The target is the sulfur carrier protein ThiS from Burkholderiales: MKQITVNGEPRDVAEGTTLAQLVEALGQAPQALATAVNGEFIARDARATVHLAEGDAVFTFQPITGG

The starting binder was a nanobody, numbered here sequentially along its chain: QVQLQESGGGLVQAGGSLRLSCAASGSTLSSYNTGWYRQAPGKEREFVAGIFYPGFTHYADSVKGRFTISRDNAKNTVYLQMNSLKPEDTAVYYCAVLTGDVPDDDPFGVEYVDYWGQGTQVTVSS

The two are predicted to dock like this:
């Protein structure tokens, strides 16, 4: 098991867990949600290639800008 | 109306560094996604680096690890720190603001830009 954070909250994930799998497990609609890992944006179609590591900081945010 | 003014371009030797600035007026940059784009002679304008309204960053593969985008909200200014410059980085660099919804798979596509700056020339000599 690896410990990460999601929006600042601790979470354990299995070895080999991808960002795509994490987003699915959060129960949110993937296309309505932007994600960043360690401050860097990860596109929706790239999430499956990002393997989560110990200490990763995952953030979710709306892709909508100032209006 | 949003106005964007780039500065900091110039001539630099390969391996050198430049820092571009983009001062905005008529809009608060921390409310929008902001990006740097570039256009080399005979090529289409391409995305270089972007910063989302919450502060997260995104880079084109060709510049990742060499360029850094940042924002100073107090000065309403976005920067592009360019290190390890190569002749292939030679282009006119444009600051841009994206005010609408963007897709999460291509959030800085040129077609989503609402406001462009006038551009600043960067020339990297070998």
């Amino acid at each position: 098991m690896k410990q990460i954070t999601v929006n600042g909250e601790p979470r354990d994930v299995a070895e080999g867990t991808t960002l795509a799998q994490l987003v699915e497990a959060l129960g949110q609609a993937p296309q309505a949600l932007a994600t960043a890992v360690n401050g860097e944006f990860i596109a929706r179609d790239a999430r499956a290639t990002v393997h989560l590591a110990e200490g990763d900081a995952v953030f979710t945010f709306q892709p909508i800008t100032g209006g | 109306q949003v106005q964007l003014q780039e500065s900091g371009g110039g001539l630099v030797q390969a391996g050198g560094s430049l820092r571009l600035s983009c001062a905005a007026s008529g809009s608060t940059l921390s409310s929008y996604n902001t990006g740097w784009y570039r256009q080399a002679p005979g090529k289409e304008r391409e995305f270089v680096a972007g910063i989302f309204y919450p502060g997260f960053t995104h880079y084109a593969d060709s510049v990742k690890g060499r360029f850094t985008i940042s924002r100073d909200n107090a000065k309403n200014t976005v920067y592009l720190q360019m290190n390890s410059l190569k002749p292939e980085d030679t282009a006119v660099y444009y600051c841009a603001v994206l005010t609408g919804d963007v897709p999460d798979d291509d959030p800085f596509g040129v077609e989503y830009v609402d406001y462009w700056g006038q551009g600043t020339q960067v020339t990297v000599s070998s």

All structures and effects described here are computer predictions, and no binding was measured.

## Mutant 1: Y53W and D104N

Pairing Y53W in the nanobody's CDR2 loop with D104N in CDR3 improved predicted binding. Tryptophan kept tyrosine's hydrogen bonds to the backbone of target Q62 and I64 and still rested against T65, though no longer against I64. Aspartate had formed salt bridges with target R44 and R47, whereas neutral asparagine hydrogen-bonded to the backbone of target L33 and R44. Binder N33 also traded its contact with target T65 for a hydrogen bond to the P63 backbone.

Neither mutation can take the credit alone, but those salt bridges appeared dispensable. Both mutations entered the working design, the best sequence so far.

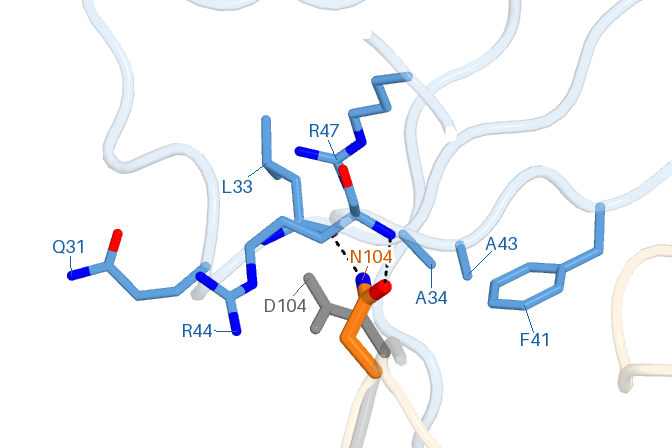
D104N near target L33, R44 and R47, with the old side chain in gray, the new one in orange and target residues in blue. These views use one predicted model apiece and draw its polar contacts as dashes; the description keeps to bonds found in a majority of the models.

## Mutant 2: P54L

P54L, in CDR2, was expected to reduce affinity and was dropped. Leucine lay against target F61 just as proline had. However, binder N33 and W53 lost their hydrogen bonds to the backbone of target P63 and Q62, respectively, and N33 returned to target T65. Proline's small, rigid ring may hold the loop in a shape that supports those bonds.

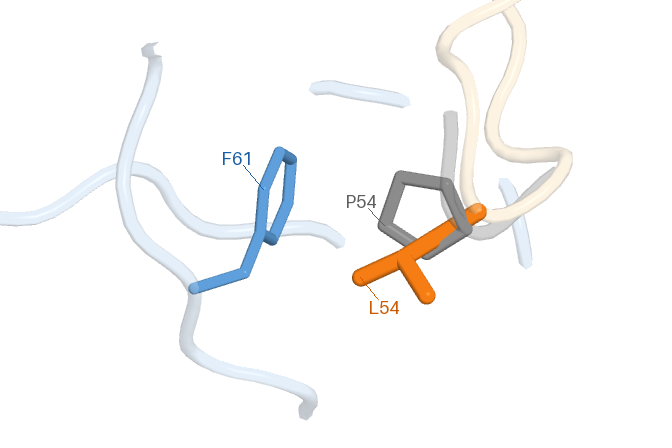
P54L beside target F61.

## Mutant 3: V102T

With V102T in CDR3, predicted binding improved. Valine had rested on target P63, while threonine made no consistent contact with the target. Elsewhere, binder W53 regained contact with target I64, and binder Y32 left T65.

Threonine is shaped like valine but has a hydroxyl in place of a methyl, which might suit a position facing water. The contacts alone did not make the cause clear. V102T joined the working design.

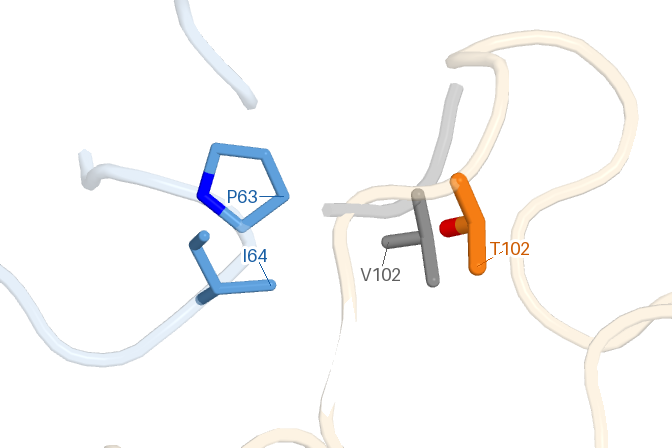
V102T near target P63 and I64.

## Mutant 4: N33Y

The CDR1 mutation N33Y was predicted to destabilize the complex severely. Asparagine had hydrogen-bonded to the backbone of target P63, and with tyrosine the nanobody could not be placed reliably at all. A large ring probably could not fit where the short amide had reached the target's main chain. N33 stayed.

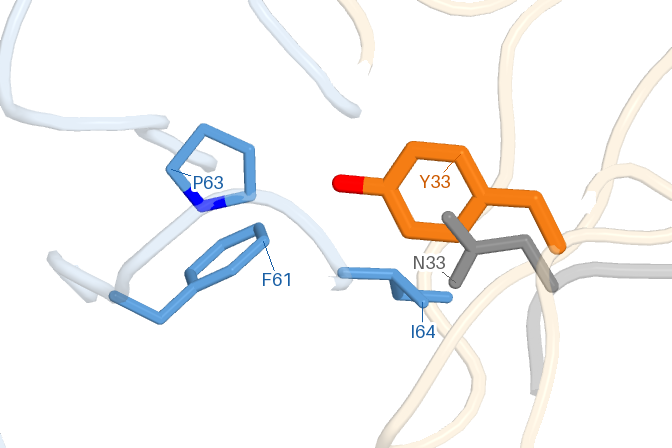
N33Y with target F61, P63 and I64.

## Mutant 5: D101Y and N104W

Two aromatic mutations in CDR3, D101Y and N104W, sharply reduced predicted binding. Binder D101 had only grazed target P63 and I64, and tyrosine settled against I64. Tryptophan gave up asparagine's hydrogen bond to the target R44 backbone and spread across target P30, Q31, A32, A34, R44 and P63. Covering more surface did not help, although this mutant could not show which mutation was responsible. Both were discarded.

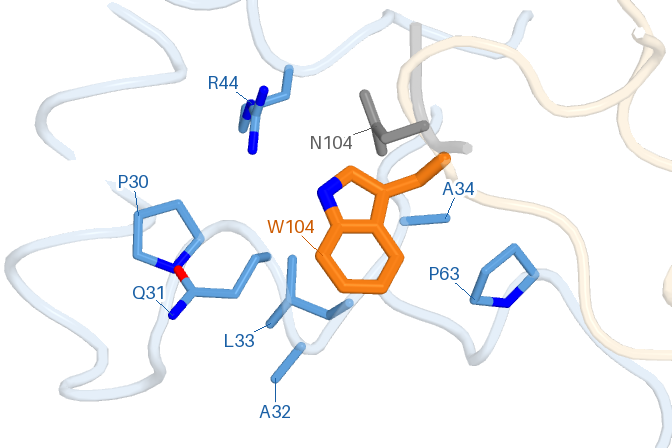
N104W among target P30, Q31, A32, A34, R44 and P63.

## Mutant 6: H58I and D105R

H58I in CDR2, together with D105R in CDR3, was expected to reduce affinity greatly. Histidine had lain against target F41, and aspartate had brushed target D45. The mutant had no dependable binding orientation, so its contacts could not be read. Losing a flat ring against F41 could have hurt, as could bringing a positive charge near target R44. Neither mutation was kept.

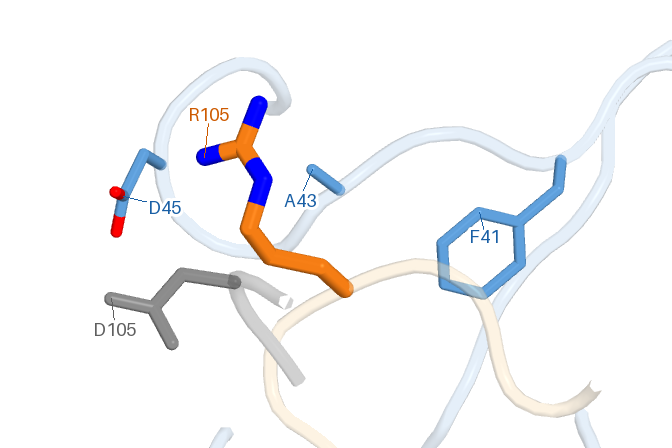
D105R near target F41, A43 and D45.

## Mutant 7: S31T

Predicted binding was essentially unchanged by S31T in CDR1. Serine and threonine both made only glancing contact with target T65, so the extra methyl apparently had little to offer at this edge of the interface. The working design kept serine.

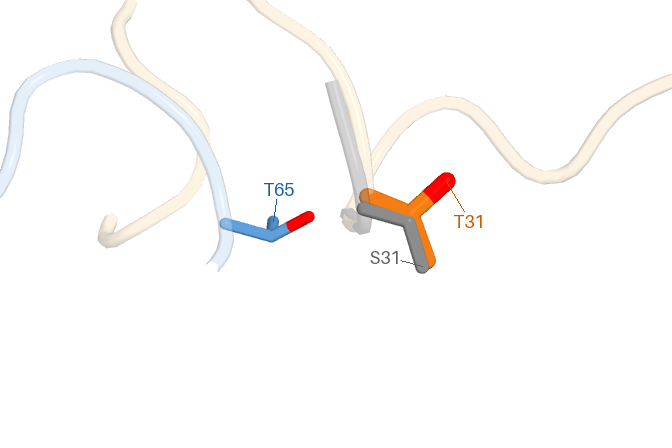
S31T beside target T65.

## Mutant 8: W53V

W53V caused a large drop in predicted binding. Tryptophan had hydrogen-bonded to the backbone of target Q62 while lying against I64 and T65. Valine, short and lacking a side-chain donor, only skimmed T65. Binder Y32 picked up target G66, and binder D105 bonded to the backbone of target D45, but these did not compensate.

Tyrosine and tryptophan both combine a broad ring with a hydrogen-bond donor, which seems to be what this site needs. W53 was retained.

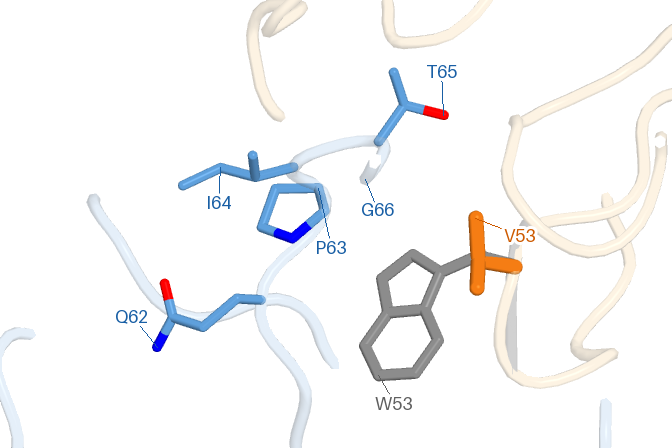
W53V alongside target Q62, I64 and T65.

## Mutant 9: F52S and T57S

The CDR2 pair F52S and T57S was predicted to destabilize the complex badly. Binder F52 had nestled against target F41 and F61, and T57 had paired backbone to backbone with target G39 and F41. With the two serines, no reliable complex emerged. Serine can in principle make the same backbone bonds as threonine, so the missing phenyl ring is the likelier cause, though it was not tested alone. The pair was dropped.

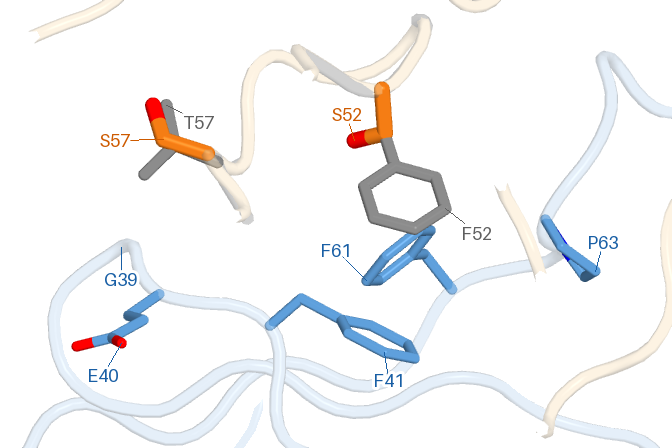
F52S and T57S, laid onto the earlier design's pose, near target G39, F41 and F61.

## Mutant 10: T99S and D101Y

Combining T99S and D101Y in CDR3 left predicted binding much reduced. Serine lost threonine's faint contact with target I64, while tyrosine leaned on I64 where aspartate had hardly reached. Binder D105 gained a salt bridge with target R44 and a hydrogen bond to the D45 backbone. D101Y had now appeared in two poor mutants, each time with a partner that could share the blame. Neither mutation was carried forward.

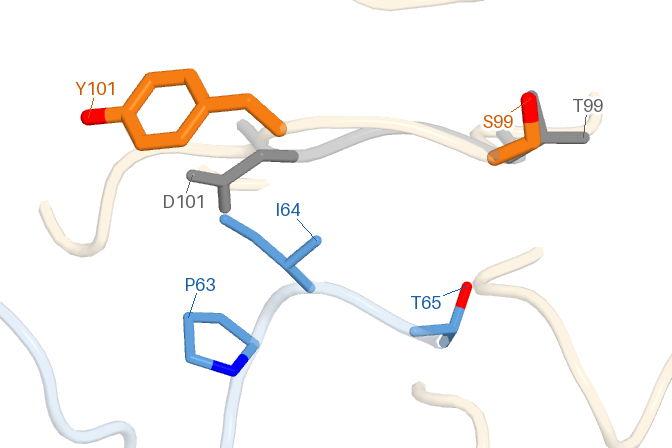
T99S and D101Y near target P63, I64 and T65.

## Mutant 11: N104T

On its own, N104T was expected to reduce affinity substantially. Asparagine had rested on target R44 and hydrogen-bonded to its backbone. Threonine touched target A34 and bonded to R44 through its own main chain, while binder D105 formed a salt bridge with R44. The contacts did not clearly explain so large a loss, although branching next to the backbone may suit this loop poorly. N104 stayed.

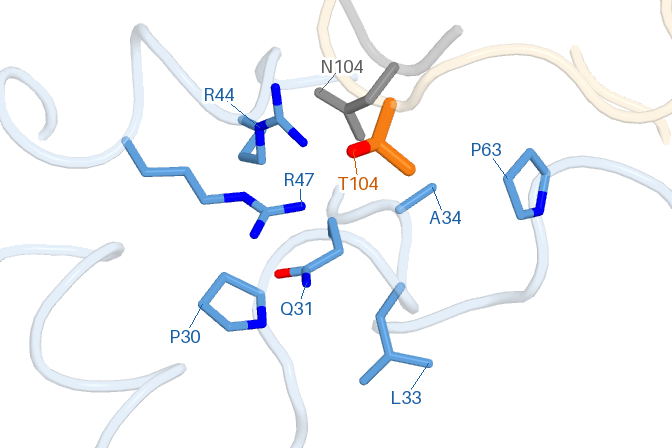
N104T near target L33, A34 and R44.

## Mutant 12: P54F

Predicted binding fell steeply with P54F. Phenylalanine still met target F61, but the hydrogen bonds from binder N33 and W53 to the target backbone vanished, as they had with leucine, and W53 also left target I64. New hydrogen bonds linked binder S31, T99 and T102 to target G66, T65 and P63, respectively, without rescuing the result. Both replacements suggest that a larger, less rigid residue here displaces its neighbors. Proline remained.

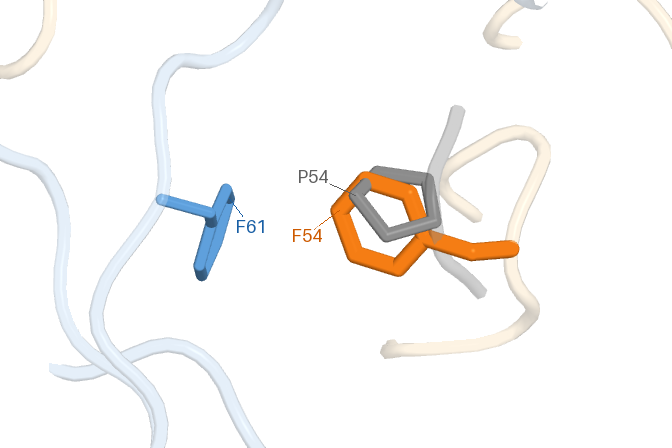
P54F beside target F61.

## Mutant 13: N104L

N104L left predicted binding about the same. In place of asparagine's contacts with target R44, leucine nestled against target L33, A34 and P63 and made a backbone-to-backbone bond with R44. Binder D105 added a salt bridge to R44 and a hydrogen bond to the target D45 backbone.

Leucine resembles asparagine in size and, unlike threonine, branches one carbon away from the first side-chain carbon. Shape may therefore matter more than polarity here. With no clear gain, the working design kept N104.

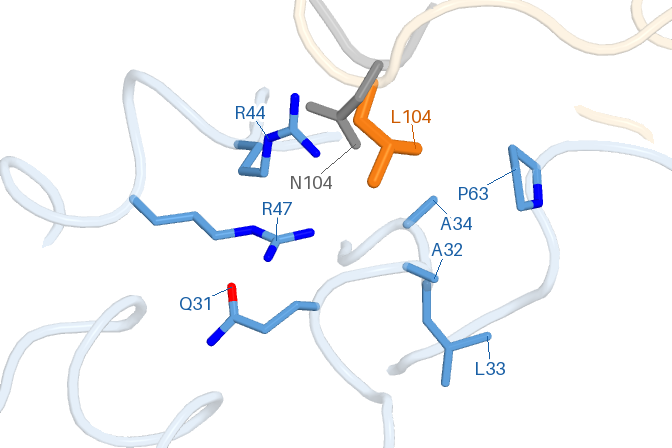
N104L among target L33, A34, R44 and P63.

## Mutant 14: D101T

D101T was predicted to destabilize the complex and was set aside. Aspartate had made marginal contact with target P63 and I64, and threonine made marginal contact with I64 alone. So small a difference hardly accounts for the loss. Aspartate may instead contribute through its charge or by shaping CDR3.

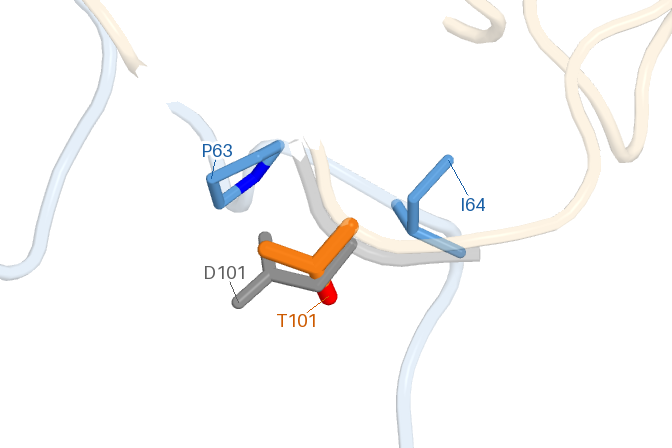
D101T near target P63 and I64.

## Mutant 15: D101Y

Tested alone, D101Y greatly reduced predicted binding. Tyrosine only brushed target I64, offering little in return for the aspartate it replaced. This mutation was thus sufficient for a loss like those in mutants 5 and 10, leaving the effects of N104W and T99S unresolved. D101 stayed, apparently important despite its slight contact with the target.

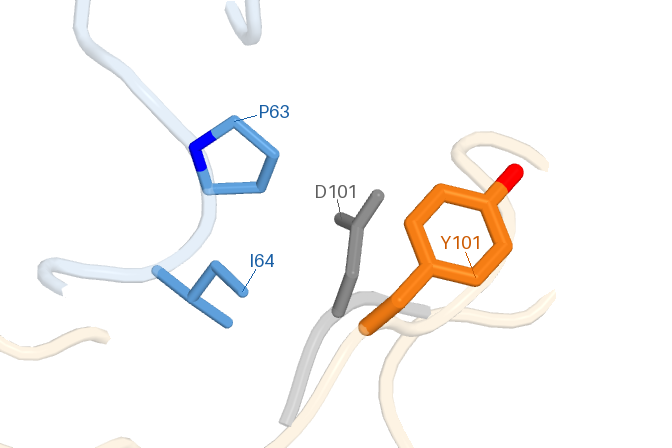
D101Y near target P63 and I64.

## Mutant 16: N104Y

A large reduction in affinity was expected for N104Y. Tyrosine gave up asparagine's hold on target R44 and reached across target Q31, A32, L33 and P63, hydrogen-bonding to Q62 and the A32 backbone. Binder D105 again formed a salt bridge with R44. The added contacts did not explain the decline, but accommodating a bulky ring may have pushed CDR3 into a poorer arrangement. The mutation was discarded.

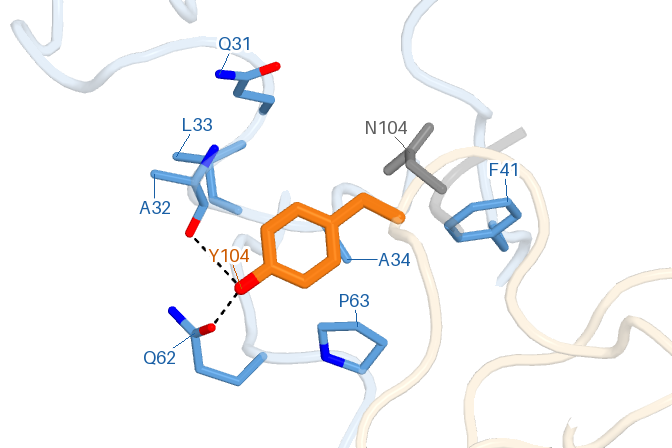
N104Y among target Q31, A32, L33, Q62 and P63.

## Mutant 17: D105N

D105N was expected to enhance affinity. Aspartate had sat just within reach of target D45, and asparagine lightly touched both A43 and D45, with no new bond. The likely benefit was removing a negative charge beside another negative charge while keeping nearly the same shape. D105N entered the working design.

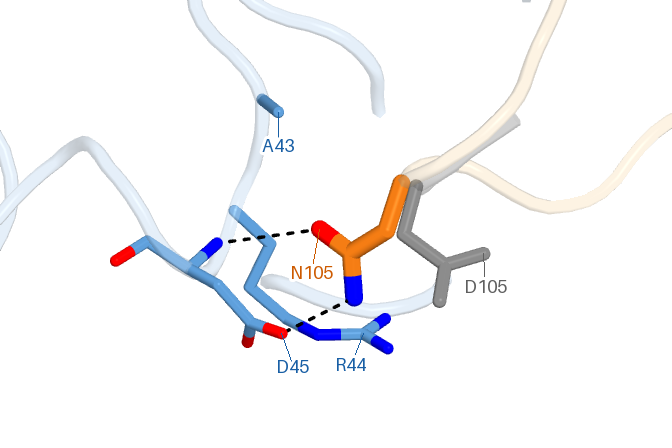
D105N near target A43, R44 and D45.

## Mutant 18: F56L and T57N

Introducing F56L and T57N into CDR2 reduced predicted binding drastically. Binder F56 had covered target A36, G39, F59 and F61, while T57 had hydrogen-bonded to the backbone of target G39 and F41. The mutant could not be docked with confidence. Leucine may cover that patch poorly, and asparagine may disfavor the extended backbone needed for pairing, but the two effects were not separated. Neither mutation was kept.

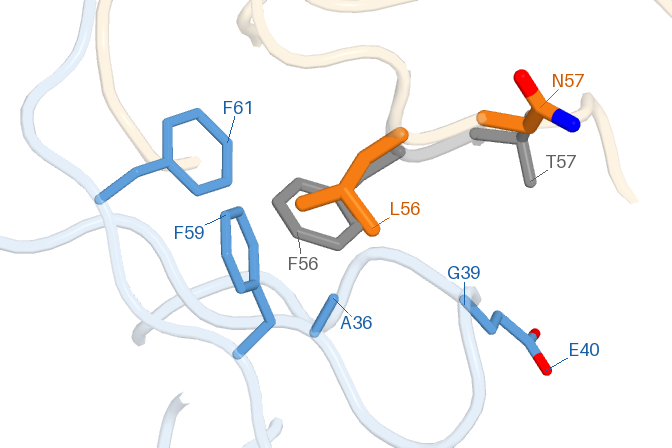
F56L and T57N with target A36, G39, F59 and F61.

## What the predictions favor

Mutant 17 was the best design overall, carrying Y53W, V102T, D104N and D105N. It had a confidently modelled interface and much better predicted binding than the starting nanobody.

Its sequence was: QVQLQESGGGLVQAGGSLRLSCAASGSTLSSYNTGWYRQAPGKEREFVAGIFWPGFTHYADSVKGRFTISRDNAKNTVYLQMNSLKPEDTAVYYCAVLTGDTPNNDPFGVEYVDYWGQGTQVTVSS

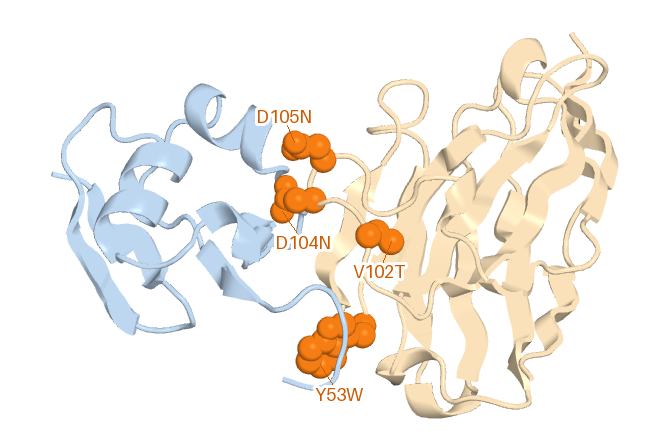
The final complex, with the target in pale blue, the binder in pale orange and side chains that differ from the start as orange spheres.

The predictions favor a binder that covers the target's hydrophobic patch at A36, F41, F59 and F61 with rings. Binder F52, P54, F56, H58 and P107 did this, while T57 paired with the adjacent target backbone and K64 formed a salt bridge with target E40. Apart from P54, these positions were changed only in pairs or not at all, so their individual importance is less certain.

Along target Q62 to T65, the predictions favor hydrogen bonds to the backbone, supplied by a small amide at binder position 33 and a large aromatic donor at 53, with proline next door at 54. Near target R44 and D45, they favor compact neutral residues: asparagine or leucine at binder 104 and asparagine at 105. Elsewhere in CDR3, they prefer aspartate at 101 and threonine over valine at 102, although neither makes much contact.

The changes to avoid are bulky aromatics at binder positions 33, 54, 101 and 104, valine at 53 and threonine at 101 or 104. Extra contacts, including salt bridges to target R44, were not by themselves a sign of better predicted binding.